The surface this nanobody covers is a mostly helical patch, with adjoining loops, on a group II intron maturase-specific domain-containing protein from Gammaproteobacteria. Every structure and outcome here is a computed view of the interface, and none is a laboratory measurement.

Target sequence: MTRRNIYVRSRKAGEHLLNDLSDYLERGLKLSINKKKSAVARPWERKFLGYSVTWHKSVRLKIASSSISRLKEKIRNLTTGHCSKSVKRVIDELTPVLRGWISYFRYTAVKGVLEELDSWINRKLRCLLWRQWKRPYTRAKKLMAAGLPEQRAWSSACNQRGAWWNAGSSHMNQAIKVSLLRKAGLLSLLEQHRQFQR

Starting nanobody: QVQLQESGGGLVQAGGSLRLSCAASGSLSDFMSLGWYRQAPGKQRELVAVIIFDSINYADSVKGRFTISRDNAKNTVYLQMDSLRPEDTAVYYCNADGGVGDESEYWGQGTQVTVSS

Predicted starting complex, target first:
């Protein structure tokens, strides 16, 4: 659903949805809402631009798909192609983008997308490394430096699969662990969101 | 261009200790990885120890005996070598990788370590 408005079939259904949303905002997010005027709808629209709602079990905020797509496009621009920037510099450039984004979307109640984005970002960085290691010799050497046995490093370096395939493979996940990327300064969207909930 | 200068090599008796230093002309924080390799006569250059970001890996043959560390204020990488054995005899090379593939990899000139029995 790419629209920011809630579509309802009757006025009574619309009023029920507004009450549920107001309760969620007041109870869960500690916001003051003036229900006597349209002010509830207007302040909500401005404060939560780029959010959406889910009606699965109760009214909950989630991040709109368009907001996720815009973040992904930003990350692609920083990580795709024959980037001449080091992975460390790419991580440093990603950090303020990710921090600002998750700070703005801290009110999301739906967290699964944060795990998916973290995993996708990790794979993008592994993909960048694989592309920067242009030759099989370099790929094998870097895999061995990261702790892979020589035979496995050479088998993986010479598999003739593309960079995205290799970025998701066991040899790259083992060589470039999530913990390594965190030590390099890569922000976790899920972990940052958890910190905001404390 | 980054320059790496090793020092601290020499002759030492088996069981002894030696500390290698590698001074870099640039900031160590700019590198993806910093490490030590060694090459014995007639053998291929092999990894000894590496820091990849803040994660450390050692070759199995040196685990528990060698310690890699760095001092960012001095732009220096260290290799503390304890319980040295004759098979540790080699030229030791400092290595730094800026993380943009082969073009950003730098090597020092090497320093000789000789362990007598």
């Amino acid at each position: 659903m790419t629209r920011r408005n809630i579509y309802v079939r009757s006025r009574k259904a619309g009023e029920h949805l507004l009450n549920d949303l107001s309760d969620y905002l007041e109870r869960g997010l500690k916001l003051s809402i003036n229900k006597k005027k349209s002010a509830v709808a207007r302040p909500w629209e401005r404060k939560f631009l780029g959010y959406s709602v889910t009606w699965h079990k109760s009214v909950r905020l989630k991040i709109a798909s368009s907001s996720i797509s815009r973040l992904k496009e930003k990350i692609r621009n920083l990580t795709t192609g024959h980037c001449s920037k080091s992975v460390k510099r790419v991580i440093d450039e990603l950090t303020p983008v990710l921090r600002g984004w998750i700070s703005y979307f801290r009110y999301t109640a739906v967290k699964g997308v944060l795990e998916e984005l973290d995993s996708w970002i990790n794979r993008k960085l592994r993909c960048l490394l694989w592309r920067q290691w242009k030759r099989p010799y370099t790929r094998a050497k870097k895999l061995m430096a990261a702790g892979l046995p020589e035979q496995r490093a050479w088998s993986s370096a010479c598999n003739q699969r593309g960079a995205w395939w290799n970025a998701g493979s066991s040899h790259m996940n083992q060589a470039i662990k999530v913990s390594l990327l965190r030590k390099a300064g890569l922000l976790s969207l899920l972990e940052q969101h958890r910190q905001f909930q404390r | 261009q980054v320059q790496l200068q090793e020092s601290g090599g020499g002759l030492v008796q088996a069981g002894g200790s030696l500390r290698l230093s590698c001074a870099a002309s640039g900031s160590l924080s700019d590198f993806m990885s910093l490490g030590w390799y060694r090459q014995a006569p007639g053998k291929q250059r092999e990894l000894v120890a590496v820091i990849i970001f803040d994660s450390i890996n050692y070759a199995d043959s040196v685990k528990g005996r060698f310690t890699i560390s760095r001092d960012n204020a001095k732009n220096t990488v260290y290799l503390q070598m304890d319980s040295l054995r004759p098979e540790d005899t080699a030229v030791y090379y400092c290595n730094a990788d800026g993380g943009v593939g082969d073009e950003s990899e730098y090597w020092g000139q090497g320093t000789q370590v000789t362990v007598s029995s």

Residues are numbered sequentially along each chain, not by an antibody scheme. Each candidate makes changes to the binder and is compared with its parent, the best design so far.

Candidate 1 makes M32F in CDR1 and S55M in CDR2. M32 rests against target L129, while S55 only grazes target L180 and K183. The effect on binding: a probable improvement, and both changes are kept. F32 reaches target I176 as well as L129, M55 lies against target A146 and L180, and binder G101 gains a backbone-to-backbone hydrogen bond with target Q132. Both larger side chains plausibly bury more nonpolar surface, though their contributions cannot be separated.

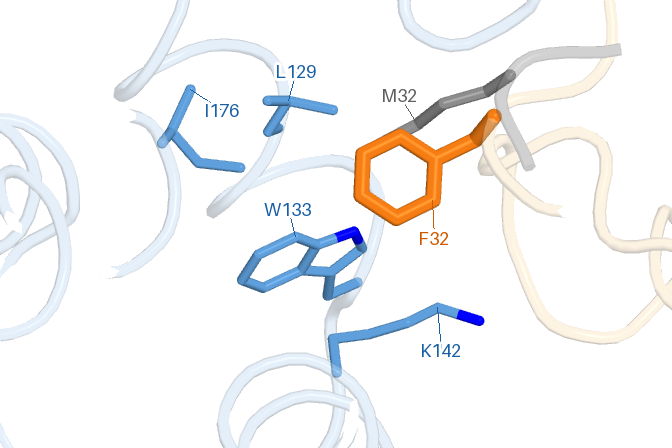
M32F beside target L129, W133, K142 and I176, with the old side chain gray, the new one orange and target residues blue. Here and below, any dashes link polar atoms that lie close in one sampled model; the discussion ignores those that don't recur across predictions.

Candidate 2 makes D54G in CDR2 and G99S in CDR3. D54 sits against target K183, and G99 brushes target Q132 and W133. Should the pair be adopted, the target is predicted to be held more tightly, so both carry forward. Neither new residue makes much contact, but others shift. Binder F32 meets target K142, binder N95 hydrogen-bonds to target K141, and binder D97 moves its salt bridge from K142 to K141. Binder M55 leaves target A146. The gain may come from the loops settling differently.

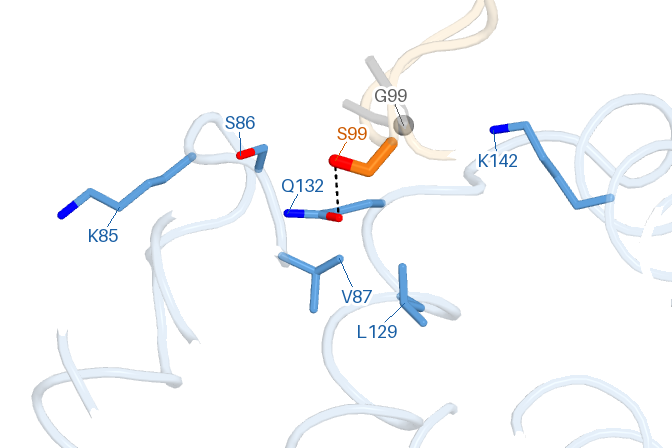
G99S near target S86, V87, Q132 and K142.

Candidate 3 makes I52V in CDR2 and V100N in CDR3. I52 contacts target A145, A146 and L180, and V100 contacts target S84. Adding these changes is expected to make binding tighter, and both are kept. V52 retains A145 and L180, while N100 only skims the surface. Binder E103 gains contact and a hydrogen bond with target T138, and binder E105 meets target Y137. Binder N57 and G101 lose hydrogen bonds, and binder D102 leaves target R135. A better seating of CDR3 may outweigh those losses.

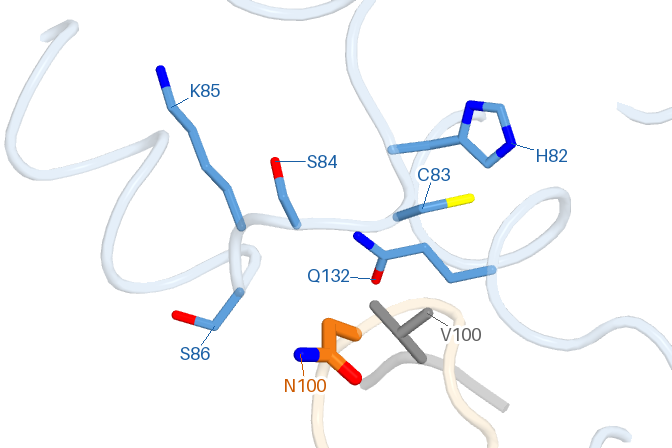
V100N near target C83, K85, S86 and Q132.

Candidate 4 makes N100V and E103D in CDR3. N100 lightly touches target C83, K85, S86 and Q132, while E103 hydrogen-bonds to target T138 and the backbone of K134 and R135. After these changes, the binder likely binds as before, and neither is kept. V100 lies along target S84, K85 and S86. D103 has no stable contact, but binder D102 takes over the backbone hydrogen bonds, which may compensate.

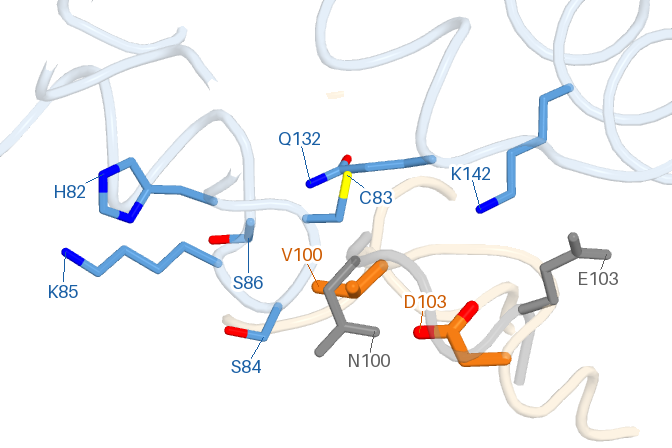
N100V and E103D with target S84, K85, S86, Q132 and K142.

Candidate 5 makes F32I and, in CDR3, G101A. F32 sits among target L129, W133, K142 and I176, and G101 grazes target C83, Q132 and K134. This is probably a much worse binder, and it is dropped. It cannot be placed reliably on the target, so its contacts are unknown. Isoleucine may fill the ring's space poorly, or the loop may need glycine's flexibility.

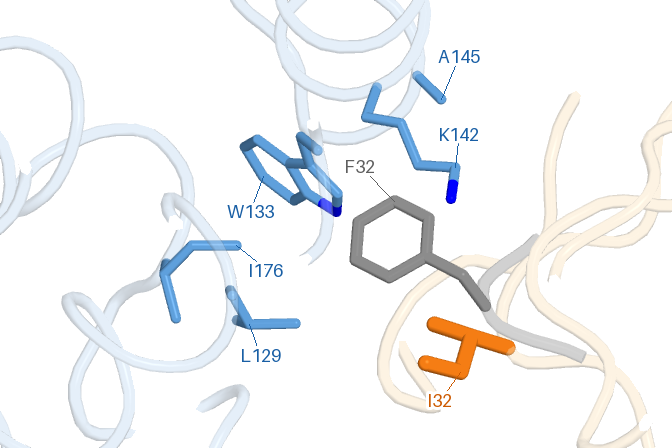
F32I laid onto the earlier design's pose, with target L129, W133, K142 and I176.

Candidate 6 makes N95W and G101W in CDR3. N95 hydrogen-bonds to target K141, and G101 lies lightly against target C83, Q132 and K134. Here is what the pair does: it sharply lowers predicted affinity, and is set aside. No dependable binding geometry emerges. Either tryptophan could crowd the interface where a much smaller residue fits.

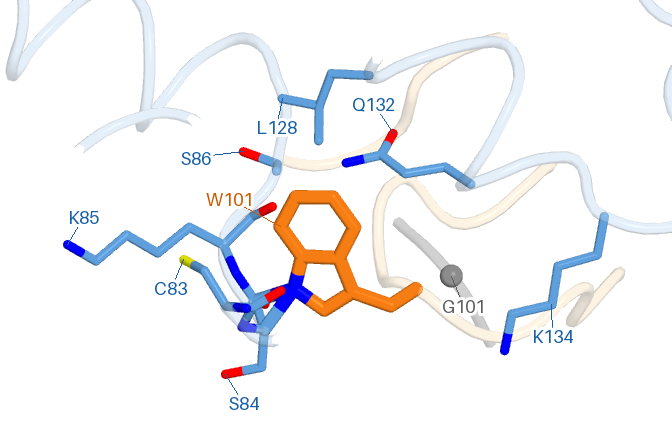
G101W near target C83, S86, Q132 and K134.

Candidate 7 makes N57F in CDR2 and G98N in CDR3. N57 brushes target A145 and G147, and the G98 backbone hydrogen-bonds to target K142. The effect on binding: a probable large impairment, so neither stays. The binder's placement becomes uncertain. A side chain at 98 might disturb the backbone bond, although the added bulk at 57 could also be responsible.

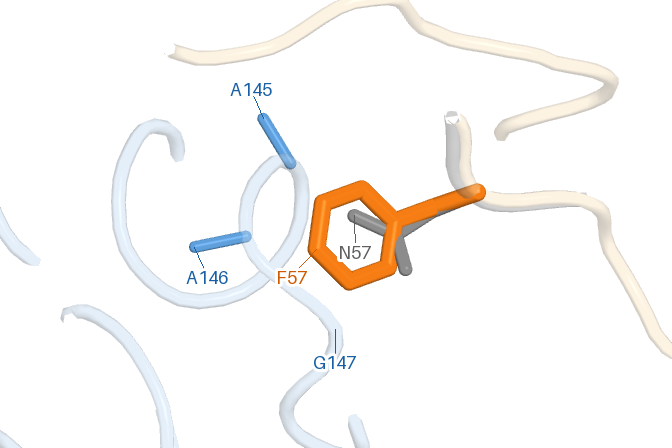
N57F laid onto the earlier design's pose, with target A145, A146 and G147.

Candidate 8 makes D30E in CDR1 and F53H in CDR2. D30 just reaches target S86 and R89, while F53 covers target V87, L180 and A184. Should these be adopted, the target is expected to be held far more weakly, and they are discarded. With no trustworthy complex to inspect, one inference is that polar histidine suits this nonpolar patch poorly.

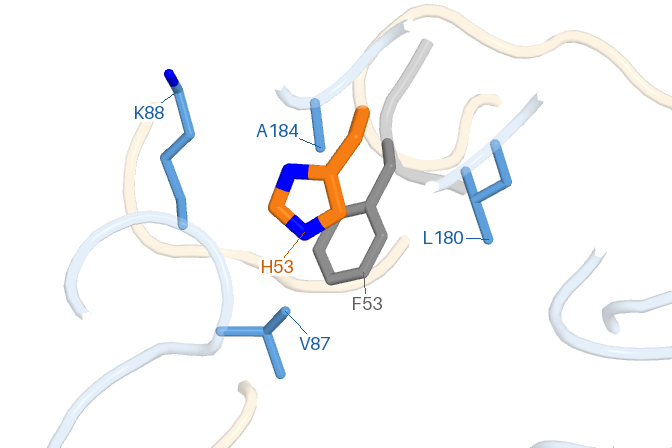
F53H beside target V87, K88, L180 and A184.

Candidate 9 makes D97E and G101K in CDR3. D97 lies against target K141 and K142, forming a salt bridge with K141, and G101 skims target C83, Q132 and K134. Adding the pair is predicted to make binding much weaker, and it is not kept. The modelled contacts are unreliable. The longer acid may misplace its charge, or the new lysine may be unwelcome near target K134.

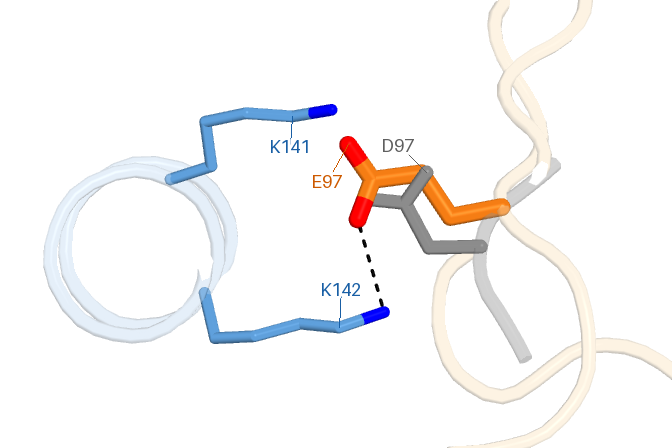
D97E beside target K141 and K142.

Candidate 10 makes F32V and G98L. F32 nestles against target L129, W133, K142 and I176, and G98 offers its backbone to the same K142. After these changes, the binder likely binds far more loosely, and both are dropped. No clear placement is found. Valine may leave a gap, while leucine may distort the loop at 98.

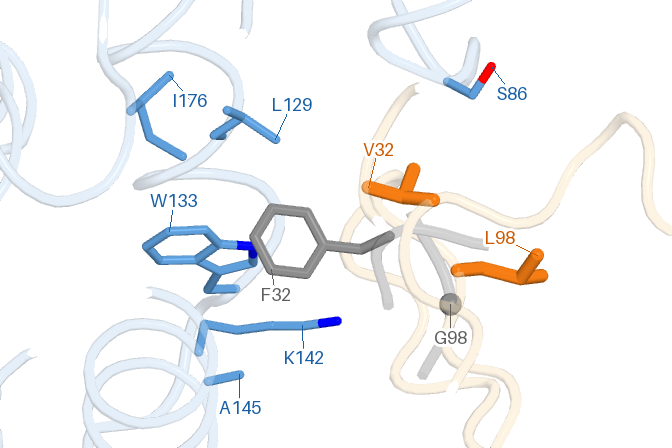
F32V and G98L with target L129, W133, K142 and I176.

Candidate 11 makes F32L and, in CDR2, V50I. F32 occupies the site around target L129 and W133, and V50 touches target A145. The result is probably a much worse binder, with no convincing fit, and it is set aside. Leucine, like isoleucine and valine, may lack the reach of phenylalanine or the original methionine, though crowding at 50 remains possible.

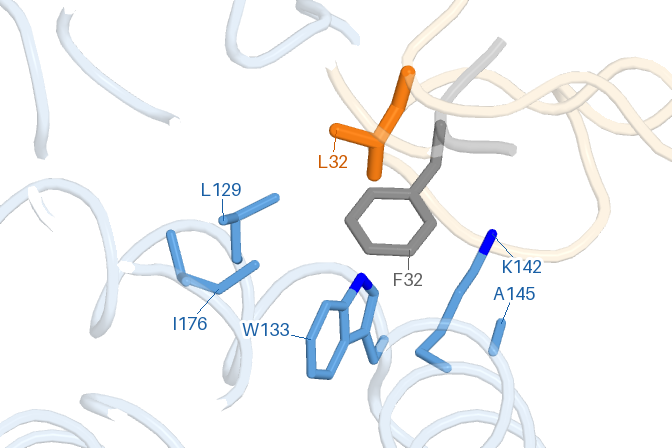
F32L among target L129, W133, K142, A145 and I176.

Candidate 12 pairs F32L with S99D. F32 contacts target L129, W133, K142 and I176, and S99 rests on target S86. Here is what this pairing does: it greatly lowers computed affinity, and is discarded. Again the binder has no reliable position. F32L is the natural suspect because it is shared with the previous candidate, but it is not tested alone.

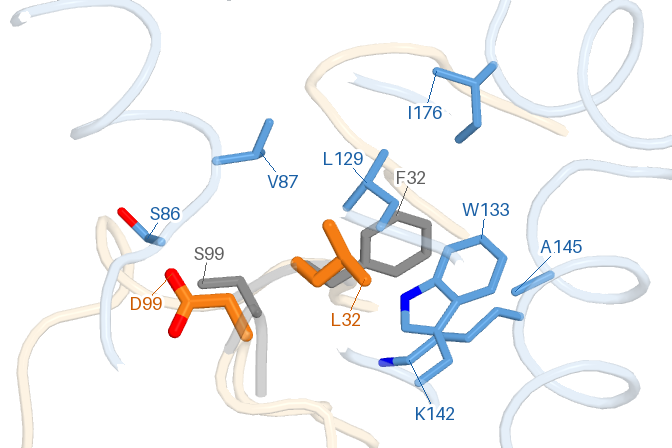
F32L and S99D with target S86, V87, L129, W133 and I176.

Candidate 13 makes V50T and N100H. V50 sits against target A145, and N100 grazes target C83, K85, S86 and Q132. The effect on binding: a probable wash, leaving the best design so far unchanged. T50 keeps the A145 contact and hydrogen-bonds to its backbone, and H100 leans on S86. Binder E105 loses its salt bridge with target K141, so gains and losses may cancel.

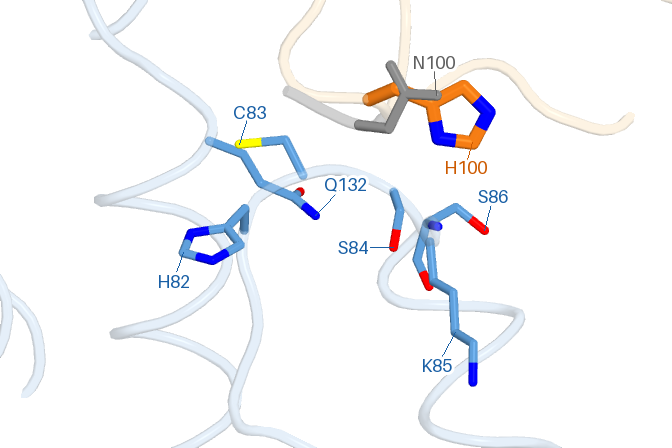
N100H near target C83, K85, S86 and Q132.

Candidate 14 makes F53L and S99H. F53 covers target V87, L180 and A184, and S99 touches target S86. Should they be adopted, the target is predicted to be held about equally tightly, and neither carries forward. L53 keeps V87 and L180, and H99 keeps S86. Binder D102 replaces E103 in bonding to target T138, and binder M55 loses target K183. Leucine seems to preserve enough nonpolar contact without a ring.

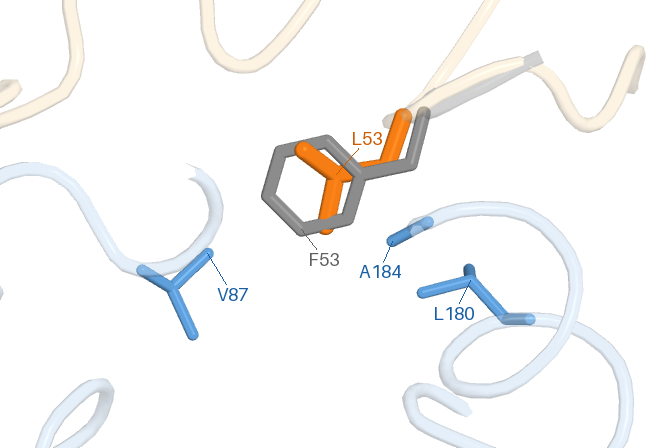
F53L beside target V87, L180 and A184.

Candidate 15 makes I56P in CDR2 and E103D. I56 has no lasting contact with the target, while E103 engages target K134, R135 and T138. Adding these changes is expected to make binding little different, and they are not kept. P56 also makes no stable contact. D103 loses R135 but still hydrogen-bonds to T138 and the K134 backbone, which apparently suffices.

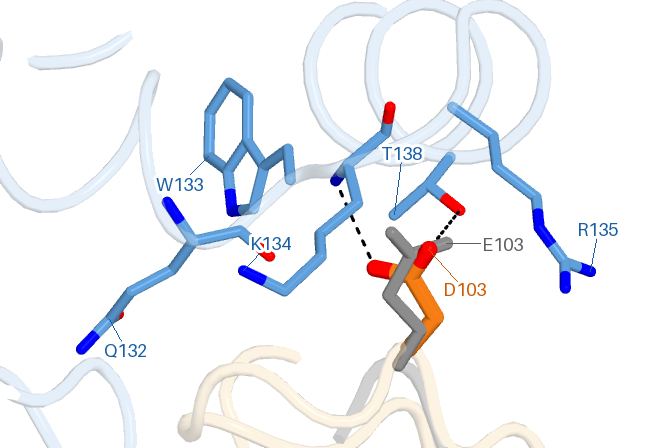
E103D beside target K134, R135 and T138.

Candidate 16 makes F53Q and G101H. F53 lies on target V87, L180 and A184, and G101 brushes target C83, Q132 and K134. After these changes, the binder likely binds much more loosely, and both are dropped. The complex is too uncertain to read. A polar residue at 53, a side chain at 101, or both could be the cause.

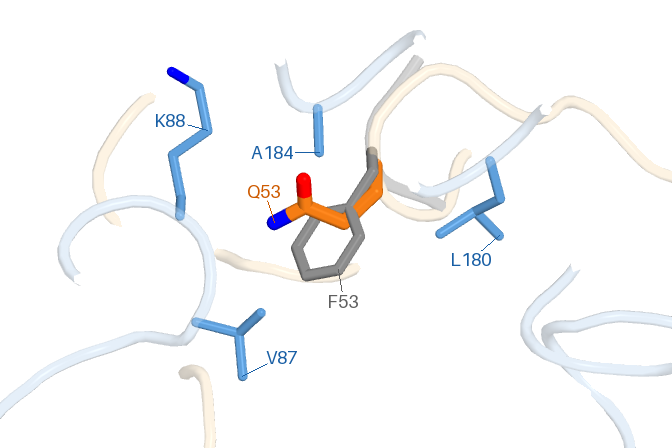
F53Q laid onto the earlier design's pose, with target V87, K88, L180 and A184.

The best design overall is candidate 3, which carries M32F, I52V, D54G, S55M, G99S and V100N. It is predicted to bind far better than the starting nanobody, with a confidently modelled interface.

Final sequence: QVQLQESGGGLVQAGGSLRLSCAASGSLSDFFSLGWYRQAPGKQRELVAVIVFGMINYADSVKGRFTISRDNAKNTVYLQMDSLRPEDTAVYYCNADGSNGDESEYWGQGTQVTVSS

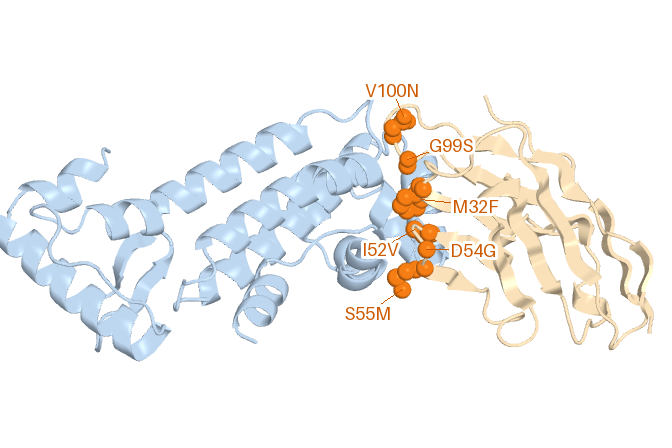
The whole final complex, with the target pale blue, the binder pale orange and side chains that differ from the start as orange spheres.

The predictions favor a binder that combines nonpolar packing with an acidic CDR3. They prefer phenylalanine at binder position 32, against target L129, W133, K142 and I176, and a sizeable nonpolar residue at 53, phenylalanine or leucine, over target V87 and L180. Binder V50, V52 and M55 extend this cover across target A145, S179, L180 and K183.

On the polar side, target K141 is the focus, with salt bridges from binder D97 and E105, a hydrogen bond from binder N95 and contact from framework W107. The binder's G98 backbone bonds to target K142, and an acid at binder 102 or 103 meets the backbone around target K134. Binder positions 56 and 100 appear tolerant.

The predictions disfavor branched aliphatic residues at binder position 32, polar residues at 53, and replacing glycine at 98 or 101. Each warning rests on a pattern across paired changes, so none is established for a single change alone.